# Editing a helical minibinder against a Parapedobacter lipoprotein

The target, a lipoprotein from Parapedobacter (possibly a single domain of it): MKHQSLVITFFIFTSTALILGCKKNDDLQALTGTIVDTGSPALDGCGWLFQVDDTFYYPVNLNEQFQKNGITVSITFKTLNGEHYCFAPSGTPGHPKIQLRSITLK

The starting design, a 73-residue minibinder: DKKFESDKYMILIYKNYFKKLVKKKKVKNAKLVNKIIDILFDYAEEMVKNGISLREALTIVISIIIRIIDAAQ

Computed backbone of the complex, before any changes:
Amino acid sequence: MKHQSLVITFFIFTSTALILGCKKNDDLQALTGTIVDTGSPALDGCGWLFQVDDTFYYPVNLNEQFQKNGITVSITFKTLNGEHYCFAPSGTPGHPKIQLRSITLK
Amino acid sequence: DKKFESDKYMILIYKNYFKKLVKKKKVKNAKLVNKIIDILFDYAEEMVKNGISLREALTIVISIIIRIIDAAQ
Repeated sequence: MKHQSLVITFFIFTSTALILGCKKNDDLQALTGTIVDTGSPALDGCGWLFQVDDTFYYPVNLNEQFQKNGITVSITFKTLNGEHYCFAPSGTPGHPKIQLRSITLK
Repeated sequence: DKKFESDKYMILIYKNYFKKLVKKKKVKNAKLVNKIIDILFDYAEEMVKNGISLREALTIVISIIIRIIDAAQ
């Protein structure tokens, strides 16, 4: 009998109960994804990004210990205003900026 | 070797963006346009593999894709 829903329910319940009587845009739920090295701006890259499916976030405060290409991490975060732009041919997107609140290796 | 792996991430980022854009804009013949996008980004990958800068490869390919999407609207 396996129910991953207990884990998910616990997470959601804990997140909800903890904070958000106030207001906020940011959830405490964890998001799991991959740290990827897209290369330095000098090589036309975008630096270290956090990939979840086909979305690549720009974490403004990724500590060096987690700057390892291909590692899977679980984060909580705050979404920042604006996007991070690298080199950019006209008509290309920026990356959503996030500030990490927690990050753990999986 | 390390640069090429990084370039592949950047190529994937832009490929995914333009496929989403095709869907968002409801372009005509979206299946064909998506196939053309796949082909063009495969070409970008070959360009960087052969030493062309990522900026130059993506600039060439993306300029073509924008024109195709505009024409297919």

The site was built from target strands, carrying V36, D37 and F56, and from loops, including T38 to C46 and F87 to H95. The binder met it with helices 1 and 3. Along helix 1, the binder's S6, Y9 and M10 lay around the target's V36 to T38, while Y14 and Y17 rested on the F87 loop. On helix 3, the binder's R55 formed a salt bridge with the target's D44.

Every structure and outcome here was computed, so however believable an effect on binding looks, it remains a prediction. Each variant was made from, and compared with, the best design so far, called the template.

## 1. I13V

Changing I13 to valine was predicted to be very harmful. In the template, this helix 1 isoleucine lay against the target's F56 and H95. Valine is one carbon shorter and may have filled that space less well, but the variant could not be placed reliably on the target, so the cause was uncertain.

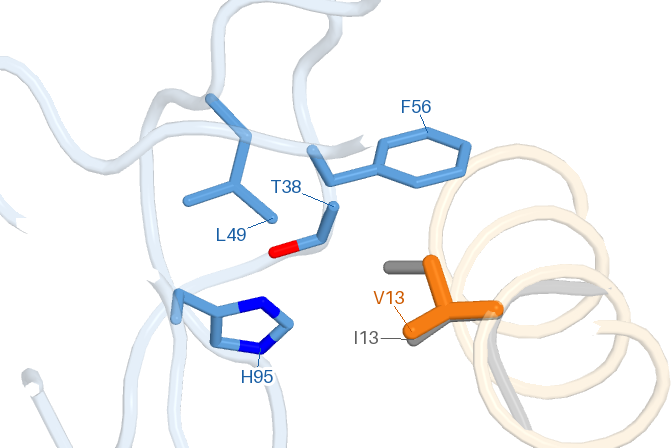
The I13V variant laid onto the earlier design's pose near the target's T38, L49, F56 and H95, with the old side chain gray, the new one orange and target residues blue. Throughout, dashed lines are the polar contacts of just the one model drawn; some don't hold up in repeat predictions, and the text doesn't count them.

## 2. S6K

The S6K variant was inferior by the score. The binder's S6, early in helix 1, had hydrogen bonded to the backbone of the target's D37 and touched T38. A lysine might seem a natural partner for aspartate, yet no trustworthy binding mode emerged. A long side chain may have been hard to fit so close to the target's backbone.

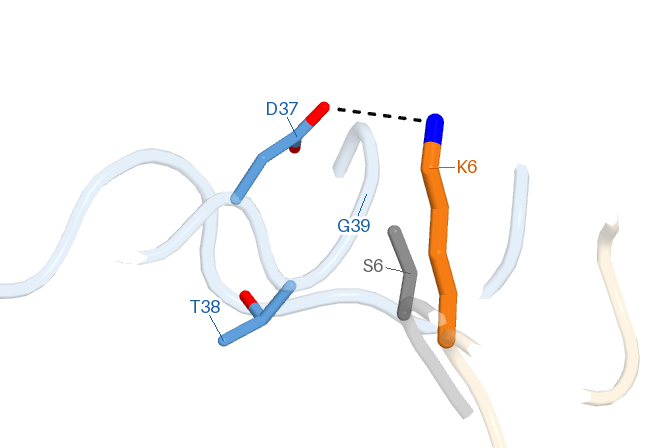
S6K beside the target's D37, T38 and G39.

## 3. M10N

Asparagine in place of M10 was also predicted to be harmful. The methionine had reached from helix 1 to the target's T38, G45 and C46, and without it the binder's position became uncertain. Glycine leaves the backbone exposed, and a flexible, nonpolar side chain probably covered that surface better than a short amide could.

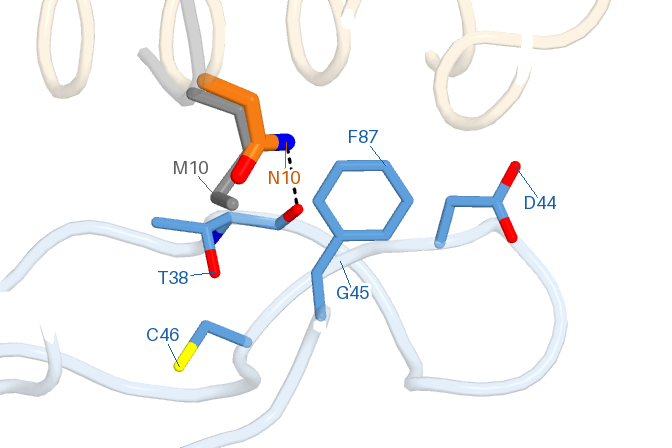
M10N among the target's T38, D44, G45, C46 and F87.

## 4. Y14N and L54Y

Together, Y14N and L54Y gave a variant far inferior by the score. The binder's Y14 had rested on the target's F87 and T92, and its L54, on helix 3, against D44. One edit removed an aromatic ring and the other added bulk beside a target loop. With no dependable model of the complex, either or both could have been responsible.

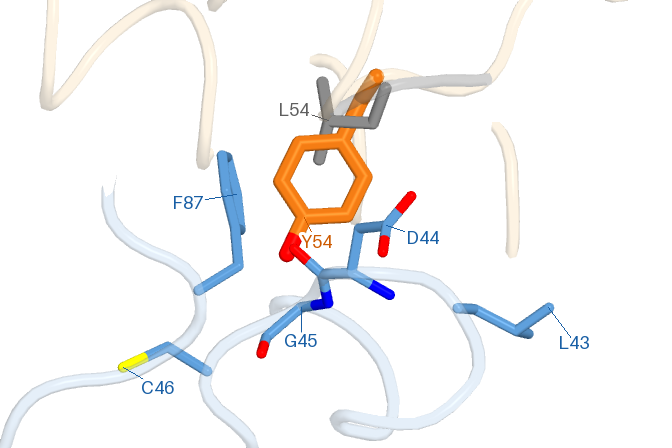
L54Y, with the variant laid onto the earlier design's pose, near the target's L43, D44, G45, C46 and F87.

## 5. Y9N

The Y9N edit was predicted to be helpful, and this variant became the template. Tyrosine on helix 1 had simply leaned on the target's V36 and N69. Asparagine kept the V36 contact and hydrogen bonded to both N69 and the backbone of D37. A compact amide can donate and accept hydrogen bonds, which probably suited this polar spot.

Nearby, the binder's S6 gave up its own bond to the D37 backbone while staying in contact with that residue, and I13 lost touch with the target's H95.

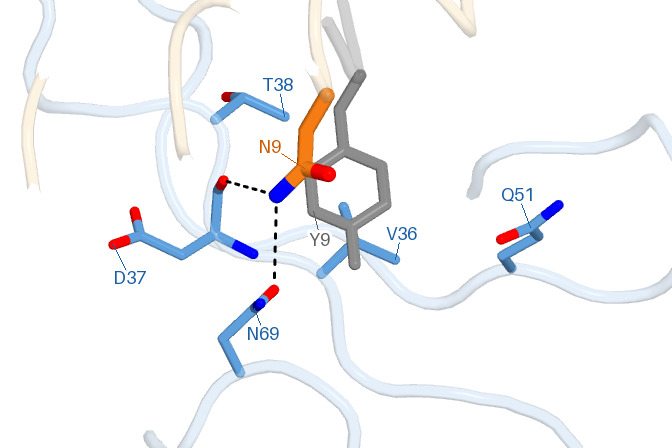
Y9N with the target's V36, D37, T38, Q51 and N69.

## 6. Y17Q and R55M

The pairing of Y17Q with R55M was predicted to be very harmful. In the template, the binder's Y17 covered the target's P93 and hydrogen bonded to the backbone of G91. R55 lay against F87 and held D44 through a salt bridge and a backbone hydrogen bond. Glutamine has no ring to lay on proline, and methionine has no charge to offer aspartate. The variant found no convincing placement, and the two losses could not be weighed separately.

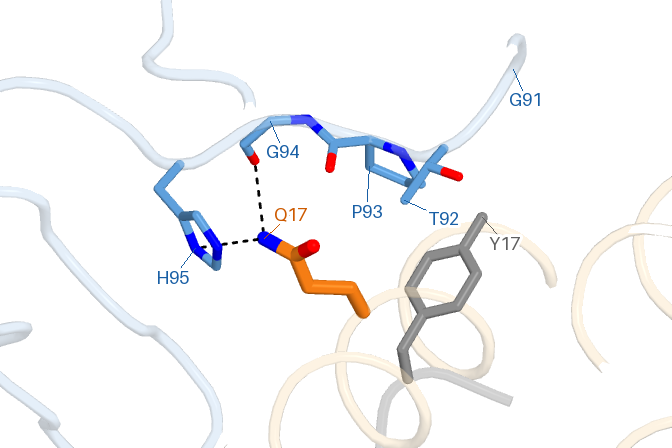
Y17Q beside the target's G91, T92, P93, G94 and H95.

## 7. K2R, F18L and I62H

By the score, the variant with K2R, F18L and I62H was about level with the template, which stayed in place. Near the binder's N-terminus, R2 made a salt bridge with the target's D37, which lysine had only grazed. L18 lost the phenylalanine's contact with T92, and H62 on helix 3 kept P89 but also let go of T92.

The binder's Y14 lost its bond to the target's F87 backbone but reached P89, Y17 picked up T92, and K20 gained a bond to the D54 backbone. These gains and losses may have cancelled.

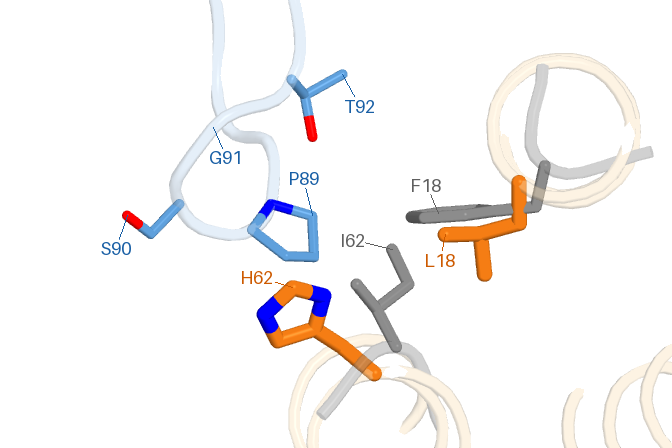
I62H and F18L around the target's P89, S90, G91 and T92.

## 8. S6D and Y14F

Combining S6D and Y14F produced a far inferior variant by the score. D6 put a negative charge close to the target's D37, where repulsion would be expected. F14 touched A88, P89 and T92, but lacked the hydroxyl and no longer hydrogen bonded to the F87 backbone. Both were plausible costs, and a new salt bridge from the binder's K2 to D37 did not make up the difference.

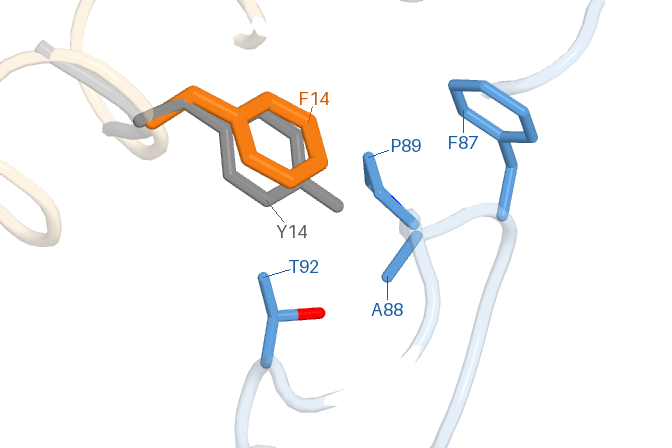
Y14F against the target's F87, A88, P89 and T92.

## 9. D7Q, I13V and I66E

The trio of D7Q, I13V and I66E was predicted to be very helpful, and all three edits passed into the new template. The edited positions explained little of this. Q7 on helix 1 lost the aspartate's faint contact with the target's L43, V13 met F56 as isoleucine had, and E66 on helix 3 still only skimmed S90.

Elsewhere, the binder's N9 gained contact with the target's T38, N16 with F56, and Y17 with T92, suggesting that helix 1 had settled more closely. I13V alone had fared very badly in the starting design, so its effect apparently depended on its surroundings, which now included N9, Q7 and E66.

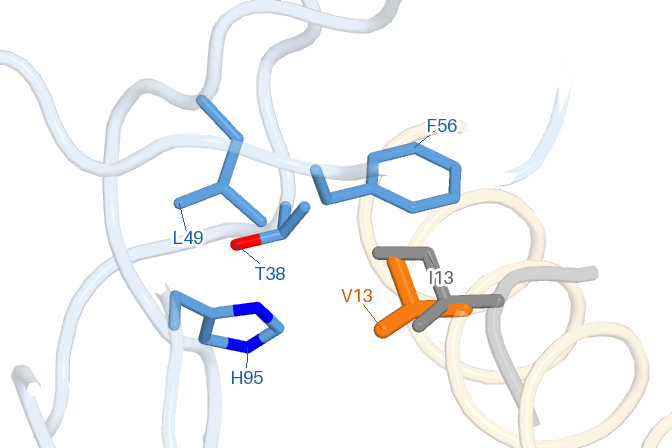
I13V near the target's T38, L49, F56 and H95.

## 10. Y17H

Histidine at position 17 was predicted to be harmless, though no improvement, and was not kept. It lay on the target's T92 and P93 just as tyrosine had, so a smaller ring appeared sufficient. The binder's N16 gained contact with the target's D54, while L58 lost contact with F87.

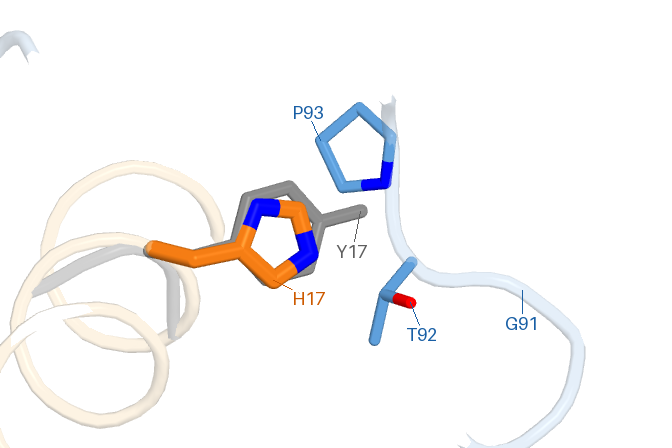
Y17H next to the target's G91, T92 and P93.

## 11. N9R

With N9R, the variant came out inferior by the score. Arginine preserved the hydrogen bonds to the target's N69 and the D37 backbone, but lost contact with T38, and the binder's S6 parted from D37. Similar bonds were evidently not enough. Since asparagine outperformed both tyrosine and arginine here, the position probably favored a compact side chain.

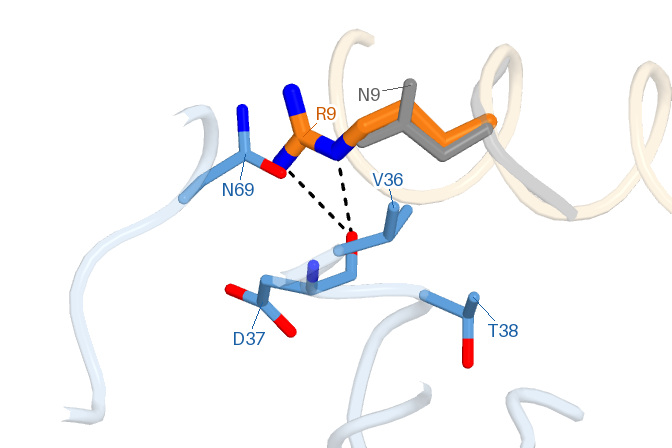
N9R among the target's V36, D37, T38 and N69.

## 12. Y17M, F18E and L54K

The edits Y17M, F18E and L54K were jointly predicted to be very harmful. M17 retained the contacts with the target's T92 and P93, whereas E18 hardly reached T92, which phenylalanine had covered. K54 stayed against D44 and added hydrogen bonds to the backbones of T38 and L43.

However, the binder's R55 lost its backbone hydrogen bond with D44, and K3 came away from L43. The lysine may have disturbed the fit against that loop, but the two rings removed from helix 1 could have mattered too.

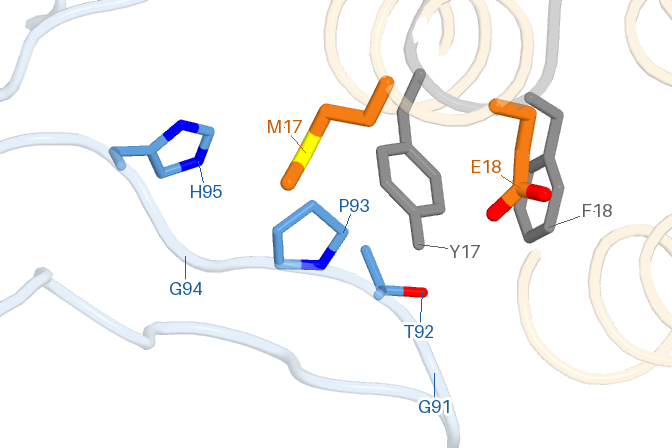
Y17M and F18E by the target's G91, T92, P93, G94 and H95.

## 13. S6G, S53N and I62R

A variant carrying S6G, S53N and I62R was inferior by the score. Glycine only brushed the target's D37 and T38, where serine had sat snugly, and it also tends to destabilize helices. N53, in the binder's loop before helix 3, gained a hydrogen bond to D44, and R62 traded contact with P89 for a bond to the S90 backbone.

Meanwhile, the binder's Y14 lost its bond to the F87 backbone and Y17 left T92. The new polar contacts seemingly failed to repay the looser fit.

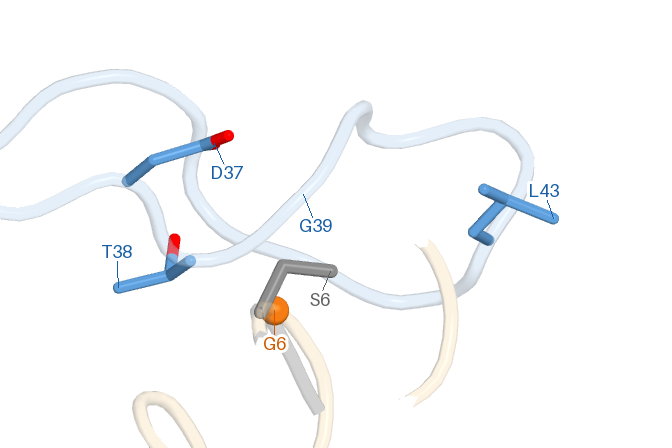
S6G alongside the target's D37, T38, G39 and L43.

## 14. Y17H and E56T

Y17H together with E56T was predicted to be harmless but no better, leaving the template unchanged. This time H17 kept the target's P93 but not T92. Position 56 on helix 3 made no lasting target contact as either residue. The binder's L12 reached the target's F56 and N16 reached D54, perhaps offsetting the loss.

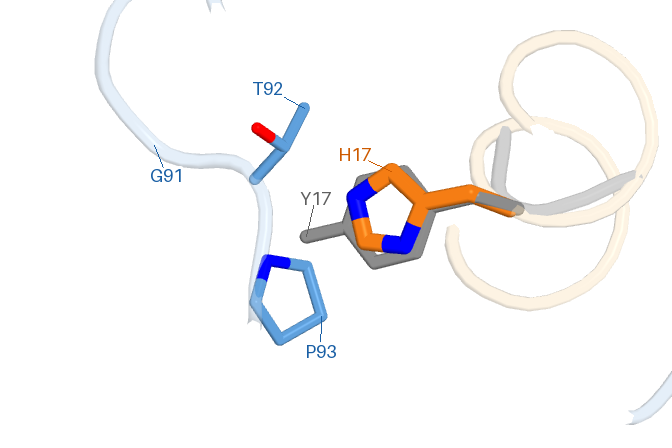
Y17H with the target's G91, T92 and P93.

## 15. K20N

The K20N variant roughly tied with the template by the score and was set aside. The helix 1 lysine had lain against the target's D54 and hydrogen bonded to its backbone. The shorter asparagine scarcely reached it, and the binder's N16 lost contact with F56. These contacts apparently contributed little.

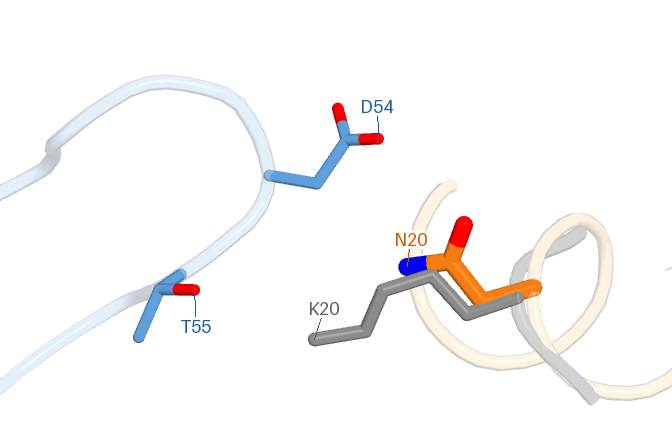
K20N near the target's D54 and T55.

## 16. S6A and N16I

S6A and N16I were predicted to be helpful as a pair, and the variant became the template. Alanine kept serine's contacts with the target's D37 and T38. The serine's hydrogen bond had already gone with Y9N, so a small, helix-favoring residue probably sacrificed little. I16 touched D54 as well as F56, offering that aromatic ring a more hydrophobic neighbor than asparagine. Neither edit was tried alone, so the credit could not be divided.

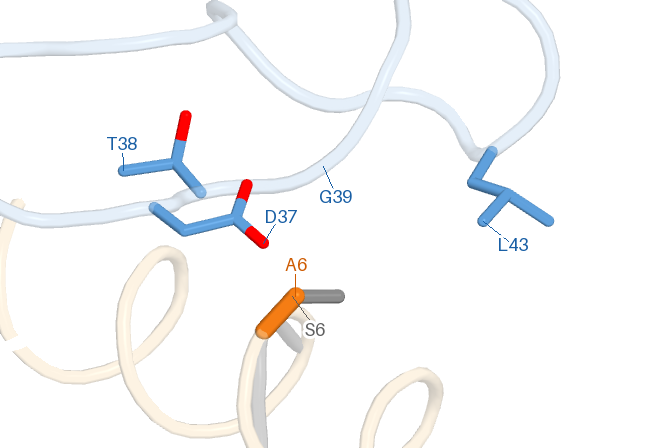
S6A against the target's D37, T38, G39 and L43.

## The final design

The best design overall carried S6A, D7Q, Y9N, I13V, N16I and I66E. It was far superior to the start by the score, and its interface was predicted with confidence.

Its sequence: DKKFEAQKNMILVYKIYFKKLVKKKKVKNAKLVNKIIDILFDYAEEMVKNGISLREALTIVISIIERIIDAAQ

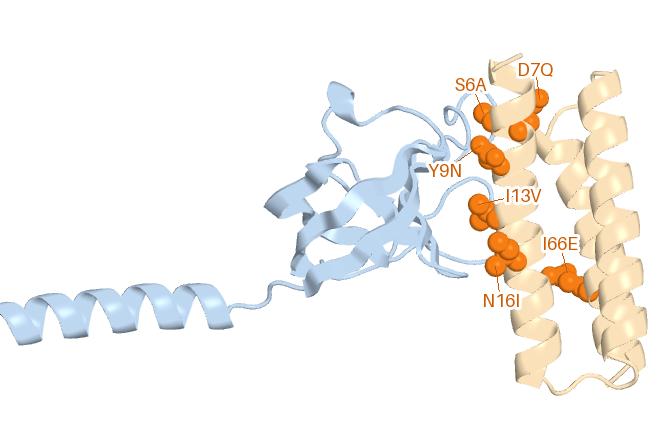
The whole final complex, with the target pale blue, the binder pale orange and the side chains that differ from the start shown as orange spheres.

## What this target wants

Around the target's D37 and T38, the predictions favored compact side chains on helix 1. The clearest case was asparagine at binder position 9, bonding to the target's N69 and D37 backbone, where tyrosine and arginine did less well. Position 6 suited alanine or serine, while lysine, and variants containing aspartate or glycine, fell behind. Methionine was preferred to asparagine at position 10, over the target's G45 and C46.

Against the target's F56, the best model placed nonpolar residues at binder positions 13 and 16, though valine at 13 succeeded only alongside other edits. Along the F87 to P93 loop, the predictions favored tyrosine at 14, with its bond to the F87 backbone, and a ring at 17, either tyrosine or histidine. On helix 3, they supported keeping L54 and R55 at the target's D44, and L58 and I62 on F87 and P89. The evidence for positions 14, 54 and 55 came only from combined edits, and L58 was never changed.

The predictions argued against crowding positions 6 and 9, placing an acid beside the target's D37, and giving up close contacts for extra polar bonds. Several variants gained a hydrogen bond or salt bridge without any improvement in predicted binding.